Engineer: What is the target, and what are we starting from? I have these sequences.
Target, a class D sortase: MIGLIEIEALELKYPVVEGADSRLLAYGIGHISDTAAIGSKGNCVLAGHRGSRYGTYFKYLNRLSEGDVVKITDKEGNVHQYEVVSWEVVGPYDNSVKAQGEKTELTLLTCENSGTMRLIYHCIYKEAD
Starting binder, an antibody Fv with heavy (H:) and light (L:) chains: VH: EVKLLESGPGLVAPSESLSITCTISGFSLEDSLISWIRQPPGKGLEWLGVIPGYTNKKFNSLFKSRLSITRDNSKSQVFLEMDSLQTDDTAMYYCAKIEMDQSTLYWGQGTSVTVSS VL: EIVMTQSPKFMSTSIGDRVNITCKATQNIGKSLTWYQQKPGQSPQALIFLASNRATGVPARFTGSGSGTDFTLTINNVKSEDLADYFCLQTERLPFTFGSGTKLEIK

Predicted structure:
């Protein structure tokens, strides 16, 4: 467990684990290992199932609106907040979801079956008050 | 059984607006993305846009200034609106569910719209 | 945007023949391609999804192949009921884009 993700607009609260293989996604939301860490410069990419008998996970990710807040508390207790700015539907071959840049960003994606579409939400780090 | 049924005005005068209702049954609209497509007579298919939730929409750039897509999950309905119709907007209009697990579309029956004086 | 180039535009064939229809994408779309059949007066029906998977109820004489940028729909042993328009759809990236279509006629 590397953190806790909370999305009030979706009433969503799950542990975040390192790695996103199917075994790890049964425990919660998975961090894609070759992407930026929570709260760090670059693009932090988190994957979740589109729901199962074991939990909702990212089933309702499609209900996010621009401006919705994603809160991630890391294992040190630091609170990181991001704001939804855009979304996409992409196939599994689209590597742009992992693109790294100069901003502190978060990408949320659904991951249900290998080789199928993914719903993607892009978020930008929200500066603390 | 998954179904999508389009209902529209049939005949519209030039410069007026189009409103089409897509009514769904057999699946939950709450976690579904709905897309709109049209097919002018004897021509290819044109993707119009998609709505994942209540606000975050994407449109084909050719139609962006004239289109609105909205939804009402409690009525299991999605709505397409298009302003400033011209005769070349005559087409069969479809709504479709995005089938994420198959990377494809599940189509409604379509509704015919004719734009004529 | 990803442009789908479909060929041929028209094909006239005989019952029992083998037909190939191609779509070429301007960018790599992996296997994110659906082949649709549209019979006169009907809505599109999926034949092949994810480039090569037959949809439920589709006869085995319809096969799909390819990945990346080059895709083929093959119809073996053409039957009179195959009179239709055929087109591809890419779903790798928005906006989703369609091939221009192939009208299949039976001699």
């Amino acid at each position: 467990m590397i953190g806790l993700i909370e999305i009030e607009a979706l009433e969503l609260k799950y542990p975040v684990v390192e790695g996103a293989d199917s075994r790890l996604l049964a425990y919660g939301i998975g961090h894609i290992s070759d992407t930026a860490a929570i709260g760090s410069k670059g693009n932090c990419v988190l994957a979740g199932h589109r729901g199962s008998r074991y939990g909702t996970y990212f089933k309702y990710l499609n209900r996010l609106s621009e401006g919705d807040v994603v809160k991630i508390t890391d294992k040190e207790g630091n609170v990181h907040q991001y704001e939804v700015v855009s979304w996409e539907v992409v196939g599994p071959y689209d590597n742009s979801v992992k693109a790294q840049g100069e901003k502190t960003e978060l990408t949320l994606l659904t991951c249900e079956n290998s080789g199928t579409m993914r719903l993607i939400y892009h978020c930008i780090y929200k500066e603390a008050d | 059984e998954v179904k999508l049924l389009e209902s529209g005005p049939g005949l519209v005068a030039p410069s007026e607006s189009l409103s089409i209702t897509c009514t769904i049954s057999g699946f939950s609209l709450e976690d579904s993305l709905i897309s709109w497509i049209r097919q002018p007579p004897g021509k290819g298919l044109e993707w119009l846009g998609v709505i994942p939730g209540y606000t975050n929409k994407k449109f084909n750039s050719l139609f962006k200034s004239r289109l609105s897509i909205t939804r009402d999950n409690s009525k299991s309905q999605v709505f397409l609106e298009m302003d400033s119709l011209q005769t070349d907007d005559t087409a069969m209009y479809y709504c479709a569910k995005i089938e994420m697990d198959q990377s494809t579309l599940y189509w409604g029956q379509g509704t015919s719209v004719t734009v004529s004086s | 945007e990803i442009v789908m180039t479909q060929s041929p535009k028209f094909m006239s064939t005989s019952i029992g023949d083998r037909v190939n229809i191609t779509c070429k994408a301007t960018q790599n779309i992996g296997k994110s391609l659906t082949w649709y059949q549209q019979k006169p007066g009907q809505s599109p029906q999926a034949l092949i999804f994810l480039a090569s998977n037959r949809a439920t109820g589709v006869p085995a004489r319809f096969t799909g192949s390819g990945s990346g940028t080059d895709f083929t729909l093959t119809i073996n042993n053409v039957k009179s009921e195959d009179l239709a328009d055929y087109f591809c759809l890419q779903t790798e990236r928005l906006p989703f884009t369609f091939g221009s279509g192939t009208k299949l006629e039976i001699k």

Analyst: The target is from a Lachnospiraceae bacterium, and the sequence may be one domain of it. Sortases are enzymes that attach proteins to the bacterial surface. Numbering is sequential along each chain, not an antibody scheme.

Engineer: What does the site look like?

Analyst: It has a greasy floor of target Trp87, Val89, Met117 and Leu119, with Arg50, Lys59 and Arg63 supplying positive charge and Glu88 and Asp94 negative. The heavy chain covers most of it; the light chain sits over the loop from Gly91 to Asp94. Structures and effects here are all computed from models and interface scores; nothing was measured in an experiment. A design becomes the reference only if it is predicted to beat the current one.

Engineer: The first design combines H:V50P in CDR-H2 with L:E92P and L:L94I in CDR-L3. H:Val50 rests against target Trp87. L:Glu92 pairs backbone to backbone with Gly91, and its side chain hydrogen-bonds to the backbone of Tyr93 and Asp94. L:Leu94 covers Trp87 and Val89. Is binding tighter or looser than the reference?

Analyst: Much looser, by prediction. All three new residues only graze the target, and the Gly91 pairing is gone. Proline also lacks glutamate's polar side chain, which probably hurts, but the three effects can't be separated.

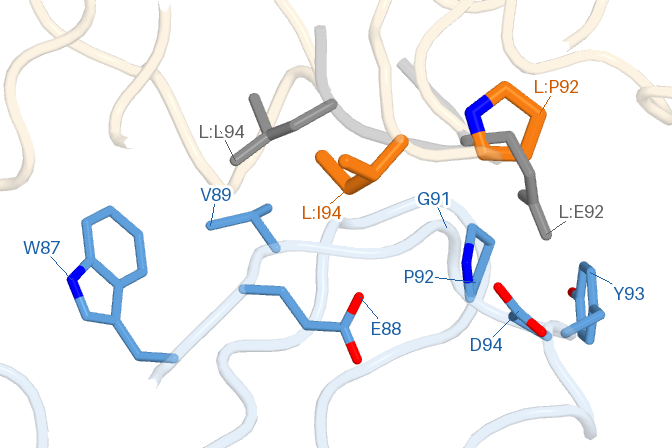
Close-up of L:E92P and L:L94I near target Trp87, Val89, Gly91 and Asp94, with old side chains gray, new ones orange and target residues blue. These views use one predicted model apiece and draw its polar contacts as dashes; the discussion ignores those that don't recur across predictions.

Engineer: Next is L:L94F alone, at the leucine covering Trp87 and Val89. What is the expected affinity change?

Analyst: A decrease. Phe94 still covers both residues and adds Glu88, so the local contacts don't explain the result. Elsewhere, H:Pro52 loses its backbone hydrogen bond to Asn62; the larger ring may disturb the fit.

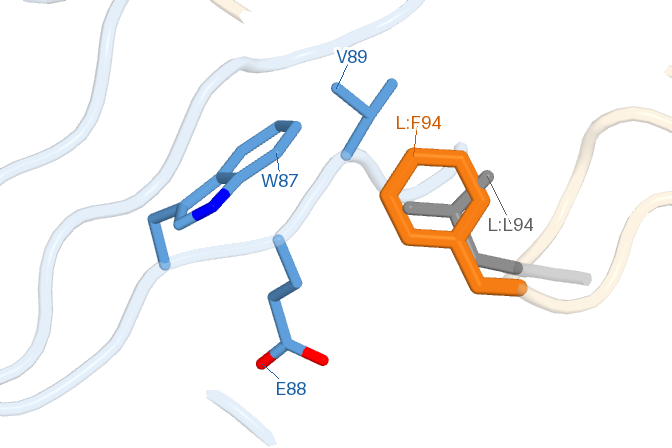
Close-up of L:L94F beside target Trp87, Glu88 and Val89.

Engineer: Now H:L33F in CDR-H1, H:G53D in CDR-H2 and L:E92N. H:Leu33 touches Leu119, H:Gly53 only brushes Asn62, and L:Glu92 makes the loop contacts described earlier. Does predicted binding drop?

Analyst: No, it is expected to hold steady, so the reference stays. Phe33 reaches Asn62, Val89 and Leu119, Asp53 remains marginal, and Asn92 keeps the Gly91 pairing and hydrogen-bonds to Asp94. But H:Val50 comes away from Trp87, so gains and losses may cancel.

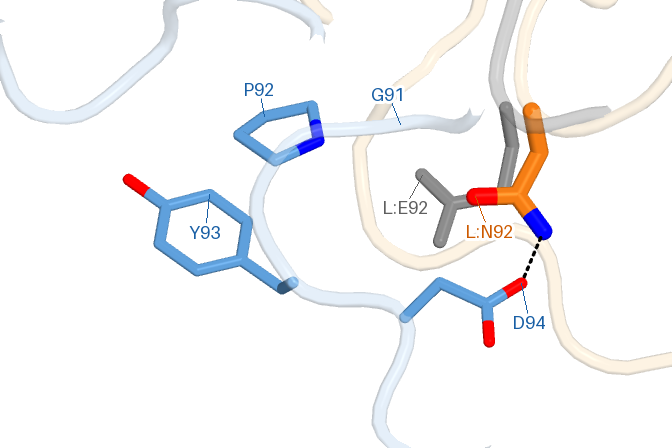
Close-up of L:E92N at target Gly91, Pro92, Tyr93 and Asp94.

Engineer: Imagine the reference with only H:M100F, in CDR-H3. H:Met100 lies against Arg50, Val89, Met117, Arg118 and Leu119 and pairs through its backbone with Met117. How does its affinity compare?

Analyst: Higher, by prediction, so this design becomes the reference. Phe100 covers the same five residues, although the backbone pairing is absent from this model and H:Asp101 loses its salt bridge with Arg50. The contact list shows no obvious gain; an aromatic ring may simply suit this greasy patch better.

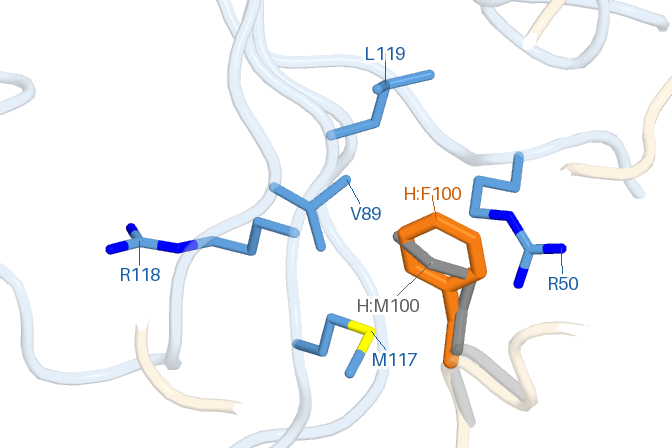
Close-up of H:M100F over target Arg50, Val89, Met117, Arg118 and Leu119.

Engineer: H:D31Q changes CDR-H1, where H:Asp31 lies against Lys59 and Tyr60. Tighter or looser?

Analyst: Looser, according to the model. Gln31 touches the same two residues, and H:Glu30 even gains a salt bridge with Arg63. The likely cost is the lost negative charge beside Lys59.

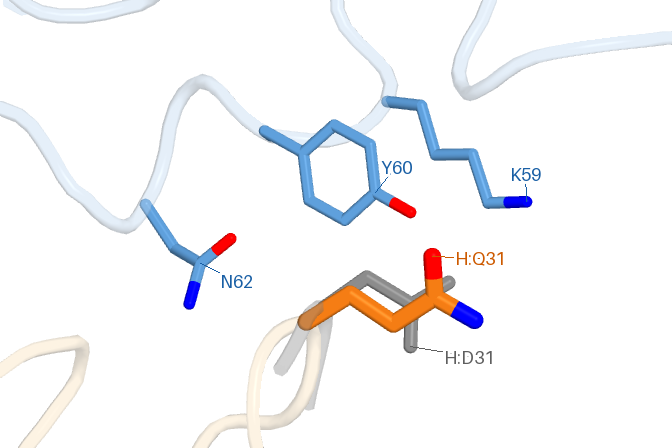
Close-up of H:D31Q near target Lys59, Tyr60 and Asn62.

Engineer: The next design joins H:K58T, H:I98A and L:L94F. The side chain of H:Lys58 hydrogen-bonds to the backbone of Trp87, H:Ile98 rests on Met117, and L:Leu94 covers Trp87 and Val89. What change is expected?

Analyst: A large decrease. The binder can't be placed reliably, so there are no new contacts to interpret. Threonine and alanine are shorter than the residues they replace, which may weaken the hold, but the shares are unknown.

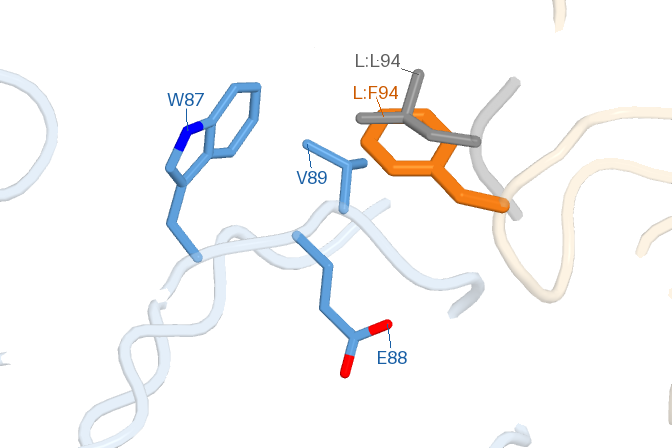
Close-up of L:L94F beside target Trp87, Glu88 and Val89, from the design that also carries H:K58T and H:I98A.

Engineer: Then H:N56Q, H:F100G and L:F96V. The side chain of H:Asn56 hydrogen-bonds to the backbone of Leu64 and Glu66, H:Phe100 covers its five-residue patch, and L:Phe96 skims Val89 and Met117. Does binding drop?

Analyst: Yes, severely, by prediction. Gln56 keeps the Leu64 bond, but Gly100 merely grazes Thr116 and Met117, and Val96 has no lasting contact. Glycine has no side chain to fill the patch, a likely contributor among three changes.

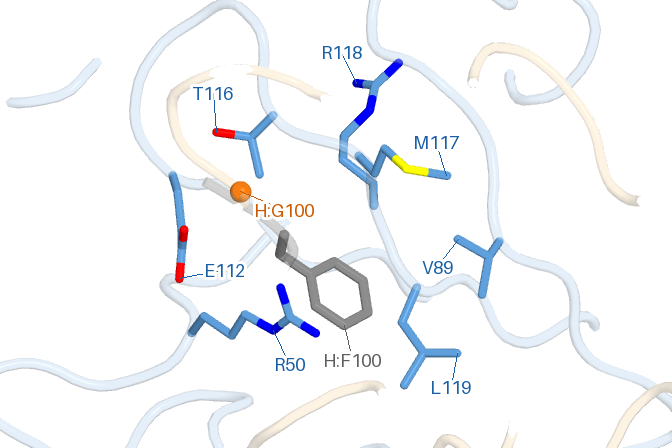
Close-up of H:F100G near target Arg50, Val89, Met117, Arg118 and Leu119.

Engineer: Consider H:S103R, L:T91G and L:E92Y. The side chain of H:Ser103 hydrogen-bonds to the backbone of Met117, L:Thr91 touches Met117, and L:Glu92 pairs with Gly91 while sitting near like-charged Asp94. How does affinity compare?

Analyst: Roughly unchanged in the predictions; the reference stays. Arg103 spreads over Pro92, Gly115 and Met117, and Tyr92 keeps the pairing and hydrogen-bonds to Asp94. Against that, L:Gly91 only grazes Met117, and H:Leu33 and H:Ile98 lose contacts, which may offset the gains.

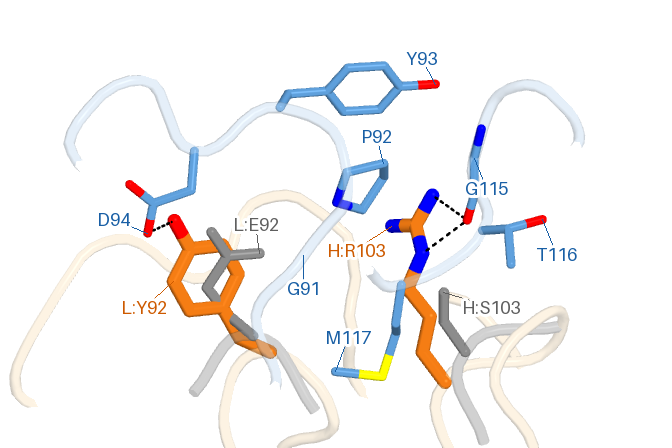
Close-up of L:E92Y and H:S103R around target Gly91, Pro92, Asp94, Gly115 and Met117.

Engineer: Now H:P52E, H:F100L and L:R93G. H:Pro52 touches Asn62 and Trp87 and has a backbone hydrogen bond to Asn62, H:Phe100 covers its patch, and L:Arg93 forms a salt bridge with Asp94. Tighter or looser?

Analyst: Much looser, the model predicts. Glu52 gains a hydrogen bond to Tyr121, but Leu100 no longer reaches Val89 or Arg118, and Gly93 makes no stable contact. Losing the positive charge opposite Asp94 probably contributes.

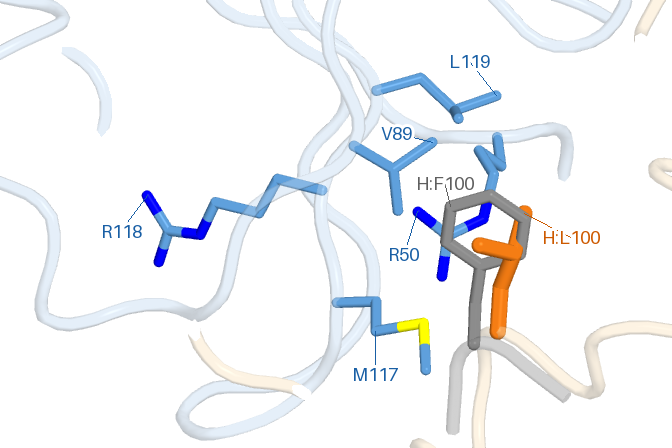
Close-up of H:F100L at target Arg50, Val89, Met117, Arg118 and Leu119.

Engineer: H:S32D is a single substitution in CDR-H1, where H:Ser32 just brushes Asn62. What is the expected change?

Analyst: A decrease, despite a new salt bridge between Asp32 and Arg50. H:Asp31 swings from Lys59 to Arg63, H:Leu33 leaves Leu119, and H:Pro52 loses its bond to Asn62. The new charge pair may not repay those losses.

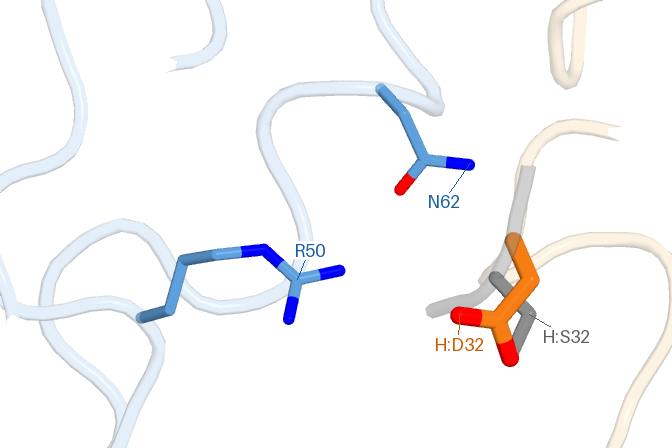
Close-up of H:S32D near target Arg50 and Asn62.

Engineer: Next come H:P52A, H:D101E and L:G30N, the last in CDR-L1. H:Pro52 contacts Asn62 and Trp87, H:Asp101 sits near like-charged Glu112, and L:Gly30 touches nothing consistently. Does binding drop?

Analyst: No, it is predicted to climb, and all three substitutions carry forward in the new reference. Ala52 keeps the backbone bond to Asn62 and the Trp87 contact, Glu101 forms a salt bridge with Arg50, and Asn30 reaches Tyr93. The opposite charges at Arg50 plausibly help, but the credit can't be divided.

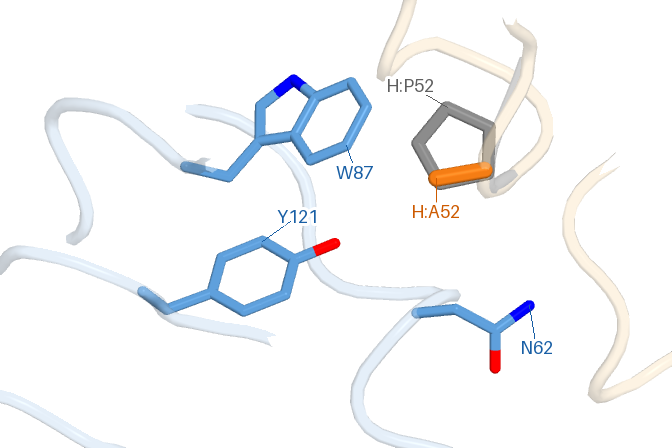
Close-up of H:P52A near target Asn62, Trp87 and Tyr121.

Engineer: On that reference, take H:S103D, L:L50Y in CDR-L2 and L:F96Y. The side chain of H:Ser103 hydrogen-bonds to the backbone of Gly115, L:Leu50 touches Pro92 and Gly115, and L:Phe96 touches Met117. How does affinity compare?

Analyst: About the same, by prediction, so the reference stays. Asp103 keeps Met117 but loses the hydrogen bond, Tyr50 trades Gly115 for Tyr93, and Tyr96 only skims Met117. L:Thr91 picks up Met117, perhaps in compensation.

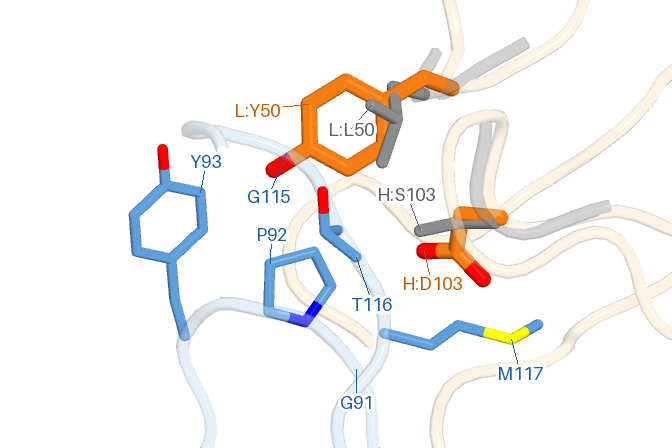
Close-up of H:S103D and L:L50Y near target Pro92, Tyr93, Gly115 and Met117.

Engineer: Then H:N56R, H:F100H and H:T104E. H:Asn56 hydrogen-bonds to the Leu64 backbone and to Tyr121, H:Phe100 covers its patch, and H:Thr104 grazes Met117. Tighter or looser?

Analyst: Far looser in the predictions. Arg56 stays well connected, to Asn62, Trp87 and Tyr121, but His100 retains only Met117, Glu104 touches nothing steadily, and H:Asp31 loses Lys59 and Tyr60. Histidine is more polar than phenylalanine, a probable handicap on this patch.

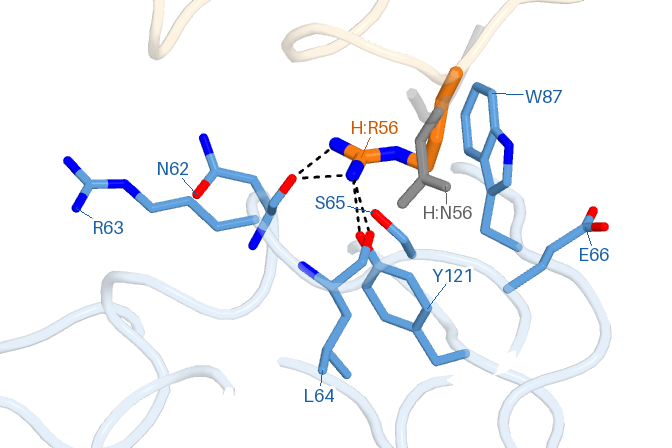
Close-up of H:N56R around target Asn62, Leu64, Trp87 and Tyr121.

Engineer: H:D31K, H:T55V and L:F96E come together. H:Asp31 touches Lys59 and Tyr60 and has a backbone hydrogen bond to Arg50, H:Thr55 hydrogen-bonds to Ser65, and L:Phe96 touches Met117. What change is expected?

Analyst: A decrease. Lys31 sits near like-charged Arg50 and loses Tyr60, Val55 only grazes Ser65, and Glu96 has no settled contact. Charge repulsion at Lys31 is a reasonable suspect, though not an isolated one.

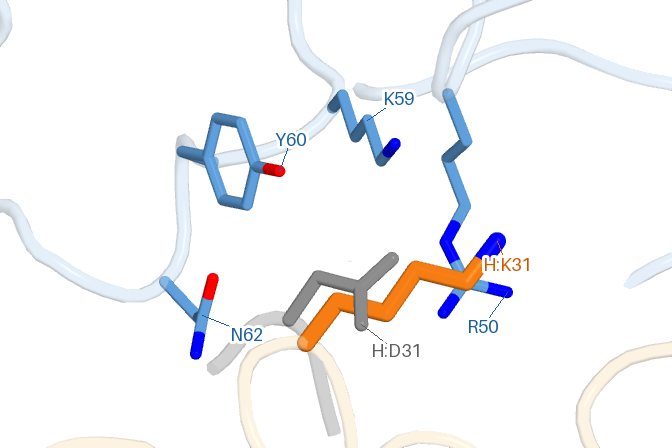
Close-up of H:D31K near target Arg50, Lys59, Tyr60 and Asn62.

Engineer: Now three neighbours in CDR-H3: H:F100L, H:E101D and H:S103I. H:Phe100 covers its patch, H:Glu101 bridges to Arg50, and H:Ser103 bonds to the Gly115 backbone. Does binding drop?

Analyst: Yes, the model expects a drop. Asp101 keeps the salt bridge, and Ile103 spreads over Pro92, Gly115, Thr116 and Met117 without the hydrogen bond. Leu100 retains only Arg50 and Met117, so its smaller side chain may be part of the cost.

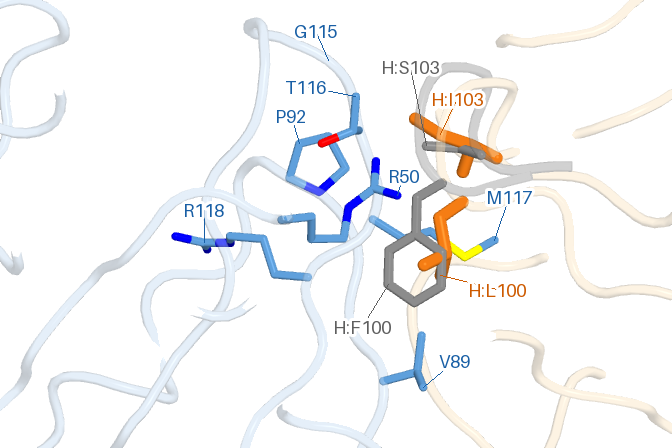
Close-up of H:F100L and H:S103I at target Arg50, Val89, Pro92, Gly115 and Met117.

Engineer: Finally, H:N56Q alone, replacing the asparagine that bonds to the Leu64 backbone and Tyr121. How does affinity compare?

Analyst: Roughly unchanged, by prediction. Gln56 keeps the Leu64 bond and touches Ser65, Trp87 and Tyr121, but loses the hydrogen bond to Tyr121. The longer side chain's extra contacts may balance that loss.

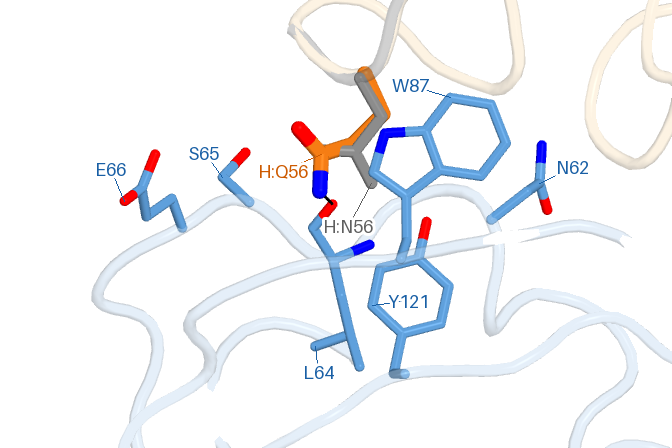
Close-up of H:N56Q near target Leu64, Ser65, Trp87 and Tyr121.

Engineer: Which design finishes best?

Analyst: The one carrying H:M100F, H:P52A, H:D101E and L:G30N. It is predicted to bind far more tightly than the starting design.
Best design: VH: EVKLLESGPGLVAPSESLSITCTISGFSLEDSLISWIRQPPGKGLEWLGVIAGYTNKKFNSLFKSRLSITRDNSKSQVFLEMDSLQTDDTAMYYCAKIEFEQSTLYWGQGTSVTVSS VL: EIVMTQSPKFMSTSIGDRVNITCKATQNINKSLTWYQQKPGQSPQALIFLASNRATGVPARFTGSGSGTDFTLTINNVKSEDLADYFCLQTERLPFTFGSGTKLEIK

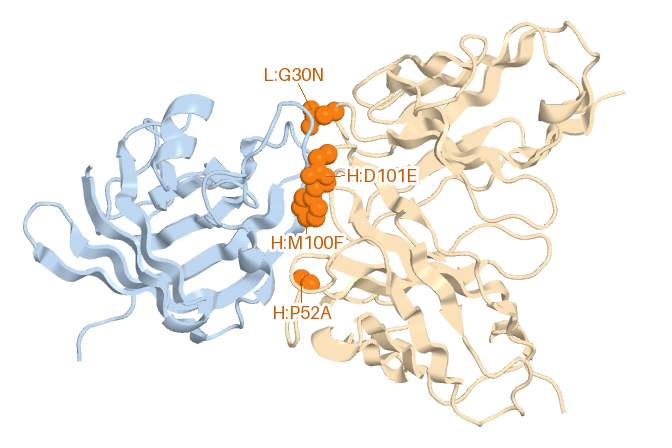
The whole final complex, target pale blue and binder pale orange, with side chains that differ from the start as orange spheres.

Engineer: So what does this target want from a binder?

Analyst: The predictions favor a large aromatic at H:100, over Arg50, Val89, Met117, Arg118 and Leu119. Phenylalanine beats methionine there on its own, while leucine, glycine and histidine appear only in weaker combinations. They favor aspartate at H:31, beside Lys59: glutamine alone is worse, and lysine sits in a losing combination. An acid at H:101 can bridge to Arg50, but adding another at H:32 is unfavorable.

At L:94, keep leucine against Trp87 and Val89; phenylalanine alone is worse. L:Arg93 suits acidic Asp94 and Glu88, though its loss was tested only alongside other changes. H:56 wants a polar side chain that reaches the Leu64 backbone, and asparagine or glutamine serves about equally. L:92 and H:103 look more tolerant: several polar residues hold steady there in combinations, while proline at L:92 and isoleucine at H:103 appear only in weaker ones. Above all, avoid emptying the H:100 patch or placing positive charge near Arg50 and Lys59.